Designing an antibody Fv against a bacterial HicB family antitoxin

The site on this type II toxin-antitoxin system HicB family antitoxin posed a problem of mixed chemistry. Along one helix, glutamates lay among small and aliphatic residues, with a short strand nearby. A binder had to cover nonpolar surface without depriving the neighbouring carboxylates of water or polar partners. All structures and binding effects described here were computed, not measured.

Target sequence: MAMRQFDVIIERDQDGLYVGSVPQLPGCHTQGRSLDELMERVREAVELCLEVEGAPAQSLEFIGIQRITIAA

Starting design: VH: QVHLVQSGSELKKPGASVKVSCKASGYTSKIPKIKWVRQAPGQGLEWMGWIKTDTGEPAYAQGFTGRFVFSLDTSVDTAFLEISSLKTEDTGIYYCATLVLGTDPGEDGRLIYIDVWGRGTLVTVSS VL: QSVLTQPPSASGTPGQSVNISCSGSSSSVNFRNLYWYQQLPGTAPKLLIYRARRRSSGVPDRFSGSKSDTSASLAISGLRSEDEADYYCATFDLSRQRYLFGGGTKLTVL

This is the structural model for those sequences.
């Protein structure tokens, strides 16, 4: 089987907890107390989501992430 | 909680048809698929396939692509398994099951499986 | 032949430990994504372990799982008479979208 790739957005919340989310899989997110723990839990979360929800119907080519700033 | 309630036992003759129901209750919007599993008397578990609850699209395991039909009635949150041209070897217990995602607050909201099974429907095929 | 191979039976005495093995008959089985089910007589299967080592909610810690690249094992410590049941390993093949069950192991508590 060919390997599939998923992108993980990693953030740190106000309590210092690492938060990971996977844009290709809606609802696929988790938290960890260290980056190592987060990545372990993200791999787990992706596999759980793929079994329950199935693979995404559309495969998009990753080009990049750009941060923009808006006055609110 | 999600619960799956299956229809009662069936006694049929070879050549007849049977339709087993699996009614979902509780937080049914979280159910992505309903799986079907067969267990012949004294035998092991055998995965038959699933039906997606959002589209009604079925997928069948190898060996179940003929006389076995999965369907859905979303107006009553019920999945069905229909077996046509029954044979004596179709005798067994038919389970519906689902796998839903939950979170464990004791582990910082870590994703977990919640596995839900119906109690099974006995189908007996004899002349 | 079944892709997942289990011994057809196992036995132990109350208070002791038993291991039930599950081995792959092909190189395609992913033992990281392995389940253990308990089926008490006359009941539906109950999930004990998922992802080879994670206990399902409400499962006591005397049930534990382990794995290698080609096998998995369910360990039951402190055996009780109510543990007498059929035990199935199973896996979900993510790439083929297929569920696979082992043949089952009948555990007798003597």
């Amino acid at each position: 089987m060919a390997m599939r790739q998923f992108d993980v957005i990693i953030e740190r919340d106000q309590d210092g907890l690492y938060v990971g989310s996977v844009p290709q899989l809606p609802g696929c997110h988790t938290q960890g107390r260290s980056l190592d723990e987060l990545m372990e839990r993200v791999r787990e979360a992706v596999e759980l989501c793929l079994e329950v929800e199935g693979a995404p119907a559309q495969s998009l080519e990753f080009i990049g992430i750009q941060r923009i700033t808006i006055a609110a | 909680q999600v619960h799956l309630v299956q229809s009662g036992s069936e006694l049929k003759k070879p050549g007849a048809s049977v339709k087993v129901s699996c009614k979902a209750s509780g937080y049914t919007s979280k159910i992505p698929k309903i799986k079907w599993v067969r267990q012949a008397p004294g035998q092991g578990l055998e995965w038959m396939g699933w039906i997606k609850t959002d589209t009604g699209e079925p997928a069948y395991a190898q060996g179940f692509t003929g006389r076995f039909v999965f369907s859905l009635d979303t107006s009553v949150d019920t999945a069905f398994l229909e077996i046509s041209s029954l044979k004596t070897e179709d005798t067994g217990i038919y389970y519906c099951a689902t796998l839903v995602l939950g979170t464990d607050p004791g582990e910082d909201g870590r994703l977990i499986y919640i596995d839900v099974w119906g109690r099974g429907t006995l189908v007996t095929v004899s002349s | 032949q079944s892709v997942l191979t289990q011994p057809p039976s196992a036995s132990g005495t109350p208070g002791q430990s038993v291991n039930i093995s599950c081995s792959g008959s092909s190189s395609s089985v992913n033992f990281r994504n392995l389940y253990w089910y308990q089926q008490l007589p006359g009941t539906a299967p109950k999930l004990l372990i998922y992802r080879a080592r994670r206990r399902s909610s409400g499962v006591p810690d005397r049930f534990s799982g382990s794995k290698s690249d080609t096998s998995a094992s369910l360990a039951i410590s402190g055996l009780r008479s109510e543990d007498e049941a059929d035990y199935y390993c199973a896996t979900f093949d993510l790439s083929r979208q297929r569920y696979l069950f082992g043949g089952g192991t009948k555990l007798t508590v003597l």

Numbering is sequential along each chain; binder residues are marked VH or VL, and unmarked residues belong to the target. The starting design, the first running best, laid CDR-H3 over Ala45, Leu48, Cys49 and Val52, while VL arginines paired with Glu44 and Glu47.

1. For VH L111F with VL R32K, the model expected binding to hold. In CDR-H3, VH Leu111 had rested on Ala45, and the larger phenylalanine also reached Cys28 and Cys49. In CDR-L1, lysine preserved the salt bridge to Glu47. The wider contact brought no evident advantage, and neither mutation was kept.

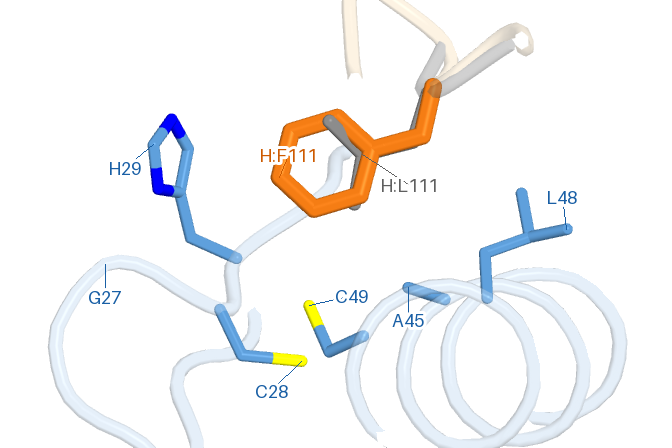
VH L111F near Cys28, Ala45 and Cys49, with the old side chain gray, the new one orange and target residues blue. Dashes in these pictures mark polar contacts in a single prediction; only those that persist from model to model count as bonds in the text.

2. The VH D108G, VL R32N variant was predicted to bring neither gain nor loss. The mutations removed salt bridges to Arg33 and Glu47 respectively, while VH Glu107 formed one with Arg41. The original pairs therefore seemed dispensable or replaceable, and the running best stood.

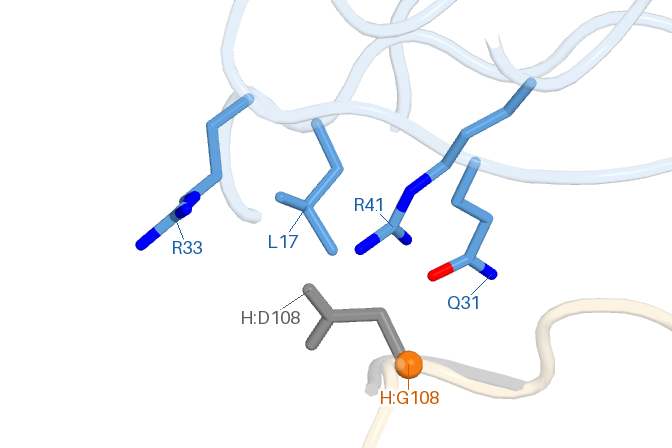
VH D108G near Gln31, Arg33 and Arg41.

3. VH R110H with VL F92I and L94D was predicted to be a far worse binder. VH Arg110 had paired with Glu44, and both CDR-L3 residues had lain against Glu51. The variant could not be placed reliably, but a lost positive charge and a new carboxylate beside the acidic helix were plausible causes.

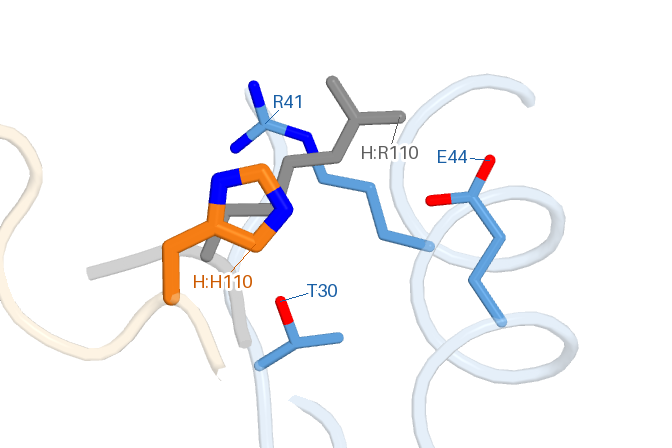
VH R110H near Thr30, Arg41 and Glu44.

4. According to the structural model, VL N33G with Y99W decreased binding. VL Asn33 had made no stable contact, and VL Tyr99 had only grazed Glu51. With the variant's position uncertain, the contacts offered no explanation.

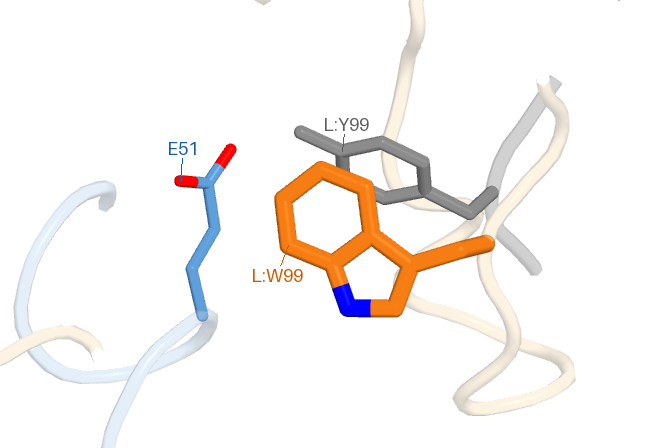
VL Y99W near Glu51.

5. VL R51N, L94T and S95M, applied together, yielded a looser predicted binder, with no dependable pose. In CDR-L2, VL Arg51 had bridged Glu44 and Glu47, which neutral asparagine could not do by charge. That loss may have mattered, although VL Leu94 had also covered Glu47, Leu50 and Glu51; VL Ser95 had merely brushed Met1.

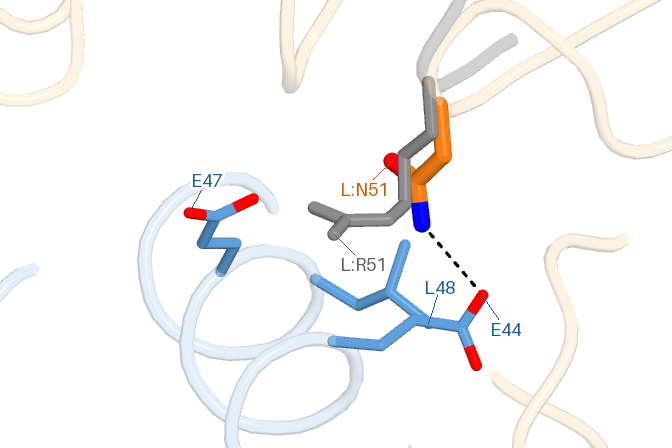
VL R51N near Glu44, Glu47 and Leu48.

6. For VH L101Y with VL Y35F, the model expected binding to fall sharply, and it settled on no pose. VH Leu101 had fitted against Leu48, Cys49 and Val52, where tyrosine was possibly too bulky. Phenylalanine lacked the hydroxyl through which VL Tyr35 had bonded to Glu51.

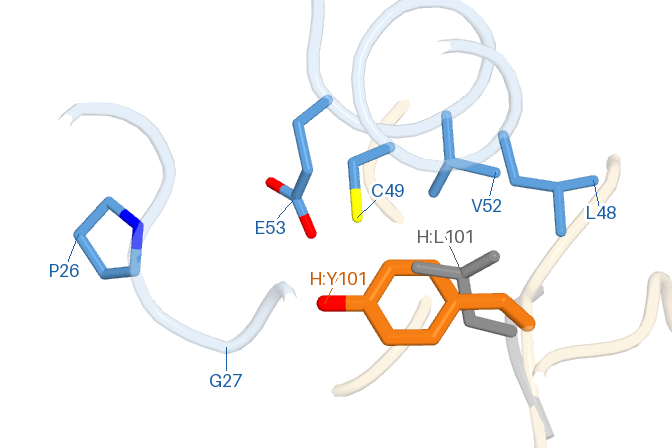
VH L101Y near Leu48, Cys49 and Val52.

7. The VL N33D, Y35M variant was predicted to bind worse and was dropped. Methionine could not reproduce the tyrosine's hydrogen bond to Glu51, and aspartate brought negative charge to a previously noncontacting position near the glutamates. Without a trustworthy pose, both explanations remained conjecture.

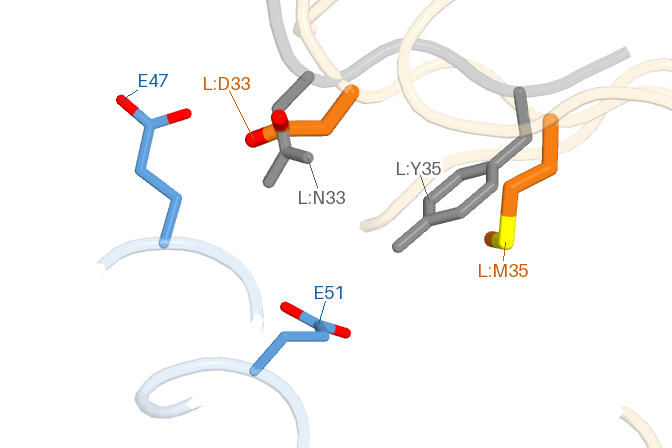
VL Y35M and N33D near Glu47 and Glu51.

8. VH L111I with Y113H was predicted to be a roughly neutral change and was not retained. Isoleucine kept Ala45 and added Leu48. Histidine still lay on Leu48 and Glu51 but lacked the tyrosine's Val52 contact and hydrogen bond to Glu51. Together with a new VH Glu107 salt bridge to Arg41, these changes may have cancelled out.

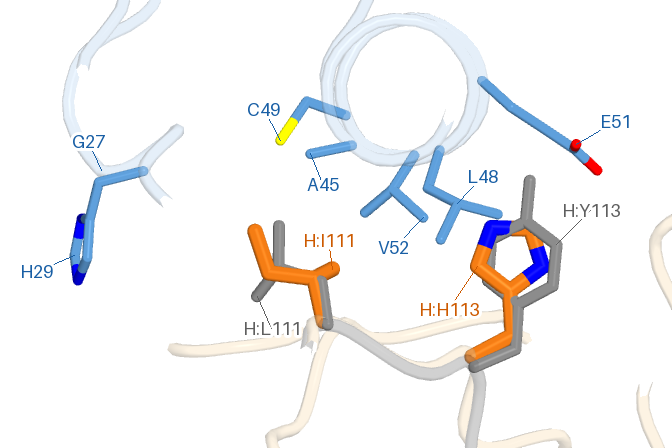
VH L111I and Y113H near Ala45, Leu48, Glu51 and Val52.

9. According to the structural model, VL N33K with Y35R left binding essentially unaffected, so the running best stood. Both new side chains only skimmed Glu51, the tyrosine's hydrogen bond disappeared, and CDR-L3 lost contact with Leu50 and Glu51. Set against rounds 6 and 7, this suggested that positive charge might compensate for that bond.

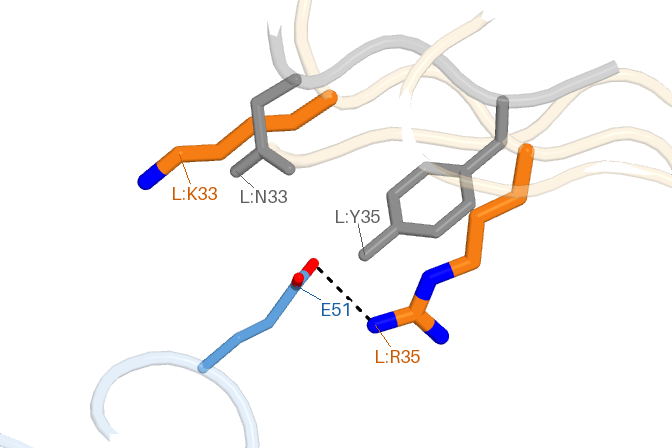
VL Y35R and N33K near Glu51.

10. VH L99Y and I112A, applied to this binder, yielded a tighter predicted binder, which became the running best. Tyrosine touched Glu51 and Val52 more lightly than leucine had, and alanine gave up a marginal contact with Leu48. Elsewhere, VH Glu107 paired with Arg41 and VL Arg51 settled on Leu48. Those contacts had also appeared in neutral round 8, leaving the gain largely unexplained.

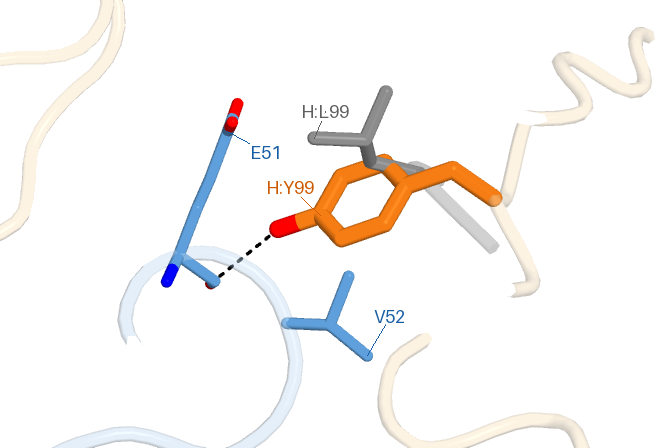
VH L99Y near Glu51 and Val52.

11. For VH L111F with I114F, the model expected binding to fall. VH Phe111 again extended from Ala45 to Cys28 and Cys49, but without the backbone hydrogen bond to Thr30 that the leucine now made. VH position 114 stayed off the target. Bonds from VH Glu107 to Arg41 and VH Asp108 to Arg33 also vanished, suggesting that the ring was accommodated at the loop's expense.

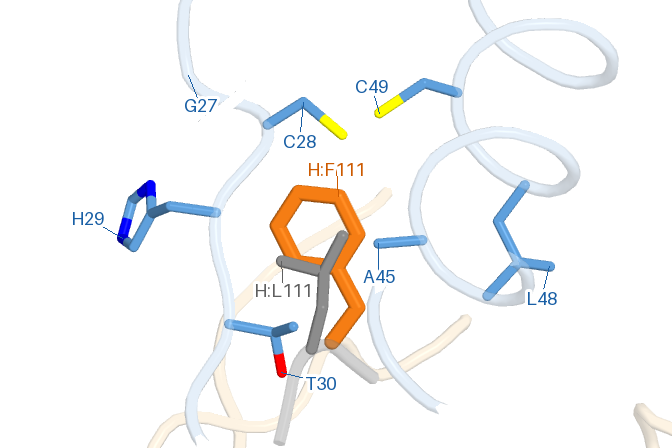
VH L111F near Cys28, Thr30, Ala45 and Cys49.

12. The VH L111F, VH I114F, VL L94A variant was predicted to bind far better and became the running best. VH Phe111 now nestled among Gly27, Cys28, Ala45, Leu48 and Cys49 while keeping the Thr30 backbone bond; VH Phe114 still made no stable contact. VH Tyr99 and Leu101 reached Glu53, and VH Thr103 met His29. Only VL L94A, which removed a contact with Glu51, distinguished this variant from round 11. Shortening that side chain perhaps let CDR-H3 seat more fully, although it was never tested without the phenylalanines.

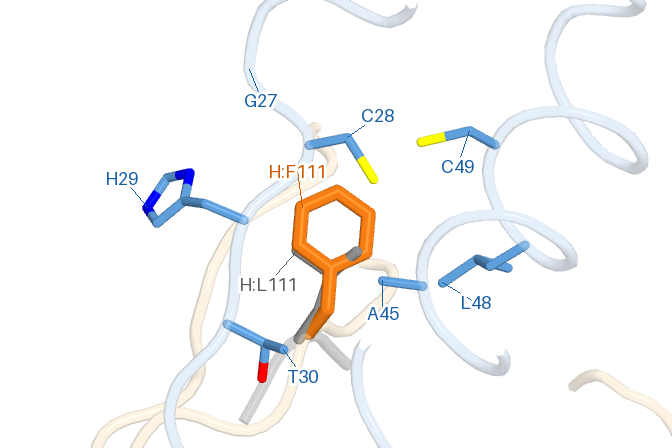
VH L111F near Gly27, Cys28, Thr30, Ala45, Leu48 and Cys49.

13. VH Y99R, L101E and A112T together were predicted to give a far worse binder, whose placement was uncertain. VH Tyr99 had covered Val52 and hydrogen-bonded to Glu53, while VH Ala112 had scarcely met Leu48. Replacing VH Leu101 with glutamate looked especially costly, since a carboxylate would face Leu48, Cys49, Val52 and the like-charged Glu53.

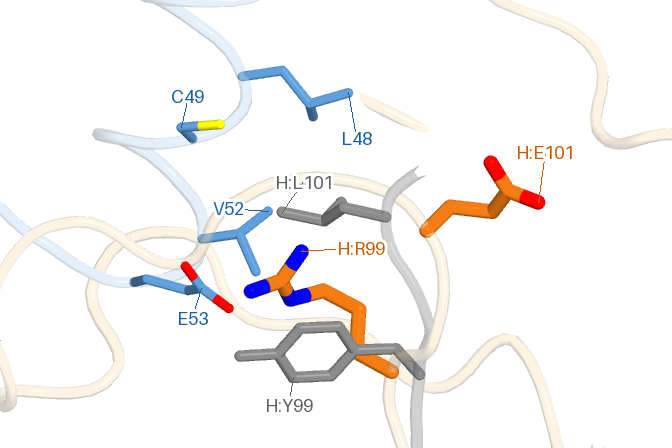
VH L101E and Y99R near Leu48, Cys49, Val52 and Glu53, with the variant superposed on the earlier design's pose.

14. According to the structural model, VH A112I with VL Y50W greatly decreased binding. Both positions kept their Leu48 contacts, marginal for the isoleucine and closer for the framework tryptophan. However, VH Asp108 lost its backbone bond to Gln31 and approached Glu37, and VH Arg110 neared Arg41. Added bulk may have pushed the loop into these like-charge encounters.

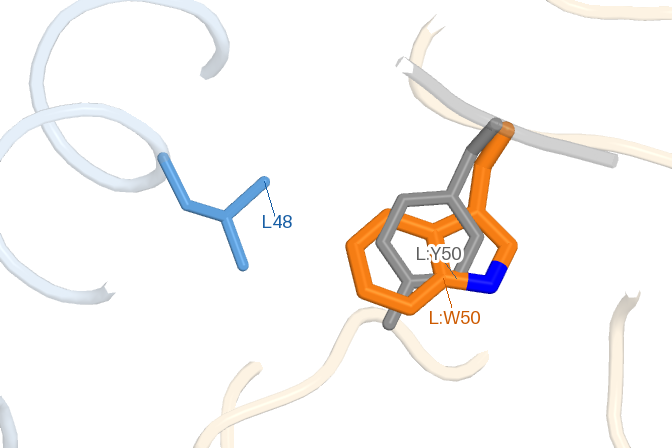
VL Y50W near Leu48.

15. VH Y99F and VL R54K, applied together, yielded a much looser predicted binder. Lacking the hydroxyl, phenylalanine lost Glu53 and lay on Glu51 and Val52 instead. Lysine failed to maintain the CDR-L2 salt bridge to Glu44. Each conservative mutation thus removed a polar contact, and their costs could not be separated.

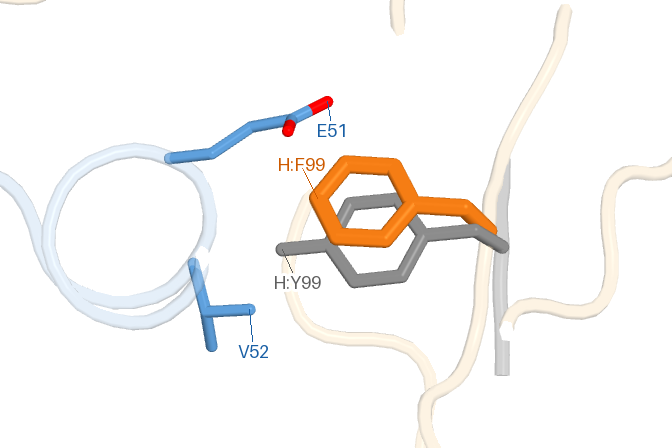
VH Y99F near Glu51 and Val52, with the old binder superposed on the new pose.

16. For VH Y99G, VH D108S and VL N33L, the model expected binding to fall steeply. Glycine abandoned Glu53 and hardly reached Val52, while serine lost the backbone bonds to Gln31 and Arg41. The pose shifted and other CDR-H3 contacts with His29 and Thr30 lapsed, which the leucine's new packing on Glu47 and Leu48 apparently could not offset.

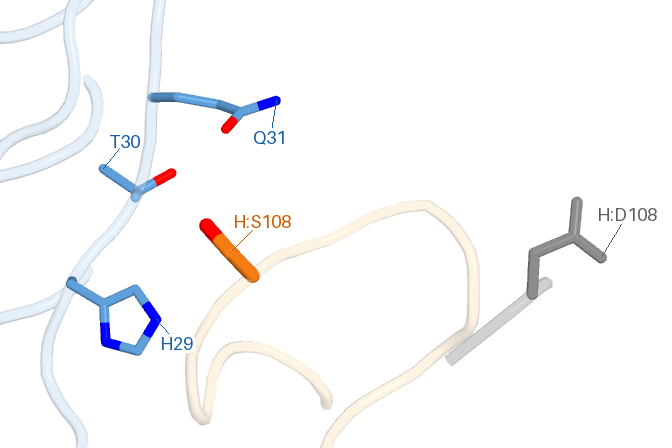
VH D108S near His29, Thr30 and Gln31, with the old binder superposed on the new pose.

17. The VH Y99L, VL F92W variant was predicted to bind far worse. Leucine retained Val52 but not Glu53, and tryptophan pressed on Glu51, which phenylalanine had only brushed. The binder moved, and VL Arg51 lost its salt bridge to Glu51. Renewed CDR-L3 bulk may have undone the seating reached in round 12.

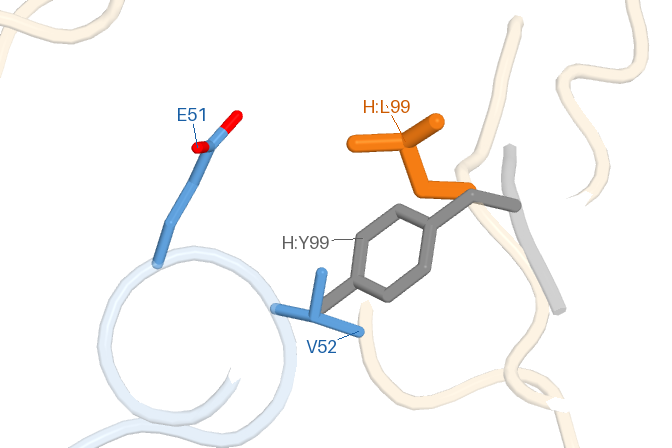
VH Y99L near Glu51 and Val52, with the old binder superposed on the new pose.

18. VH R110T with A112T was predicted to be a far worse binder. VH Thr110 exchanged the arginine's Glu44 salt bridge and Arg41 packing for a hydrogen bond to Thr30, and VH Thr112 made no stable contact. The pose shifted, loosening contacts with His29 and Glu53, perhaps because the arginine had anchored the loop.

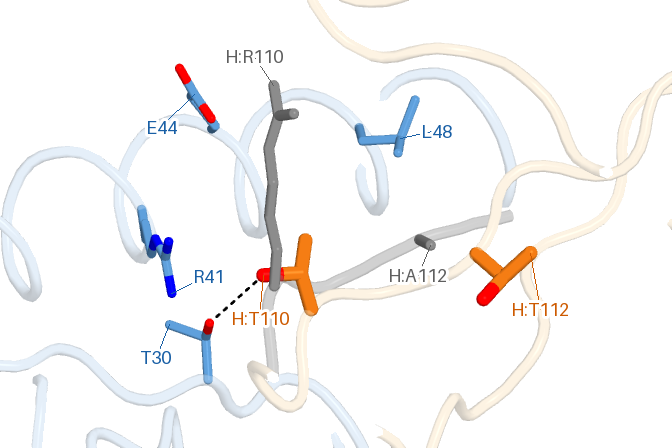
VH R110T and A112T near Thr30, Arg41, Glu44 and Leu48.

The best design overall came from round 12 and carried VH L99Y, L111F, I112A and I114F with VL L94A. Its interface was modelled with confidence, and it was predicted to bind far better than the starting design.

Final design: VH: QVHLVQSGSELKKPGASVKVSCKASGYTSKIPKIKWVRQAPGQGLEWMGWIKTDTGEPAYAQGFTGRFVFSLDTSVDTAFLEISSLKTEDTGIYYCATYVLGTDPGEDGRFAYFDVWGRGTLVTVSS VL: QSVLTQPPSASGTPGQSVNISCSGSSSSVNFRNLYWYQQLPGTAPKLLIYRARRRSSGVPDRFSGSKSDTSASLAISGLRSEDEADYYCATFDASRQRYLFGGGTKLTVL

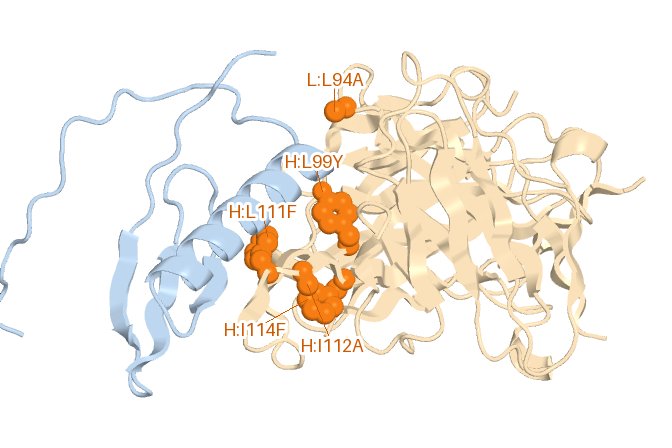
The final complex, with the target pale blue, the binder pale orange and side chains that differ from the start as orange spheres.

The predictions favored an interface carried by CDR-H3, though the grouped mutations made most single-position preferences inferences. Its nonpolar core comprised leucine at VH 101, an aromatic ring at VH 113 over Leu48 and Val52, and phenylalanine at VH 111 between Cys28 and the helix, the last beneficial only in the design with alanine at VL 94. Around this core, the model preferred tyrosine at VH 99 for Glu53, backbone bonds from VH 107 to 111 with Thr30, Gln31 and Arg41, and arginines at VH 110, VL 51 and VL 54 facing Glu44, Glu47 and Glu51. The predictions argued against removing those arginines, placing new carboxylates near the acidic helix, enlarging VH 101, and adding bulk at VH 112, VL 50 or VL 92, where it seemed to unsettle the fit of CDR-H3.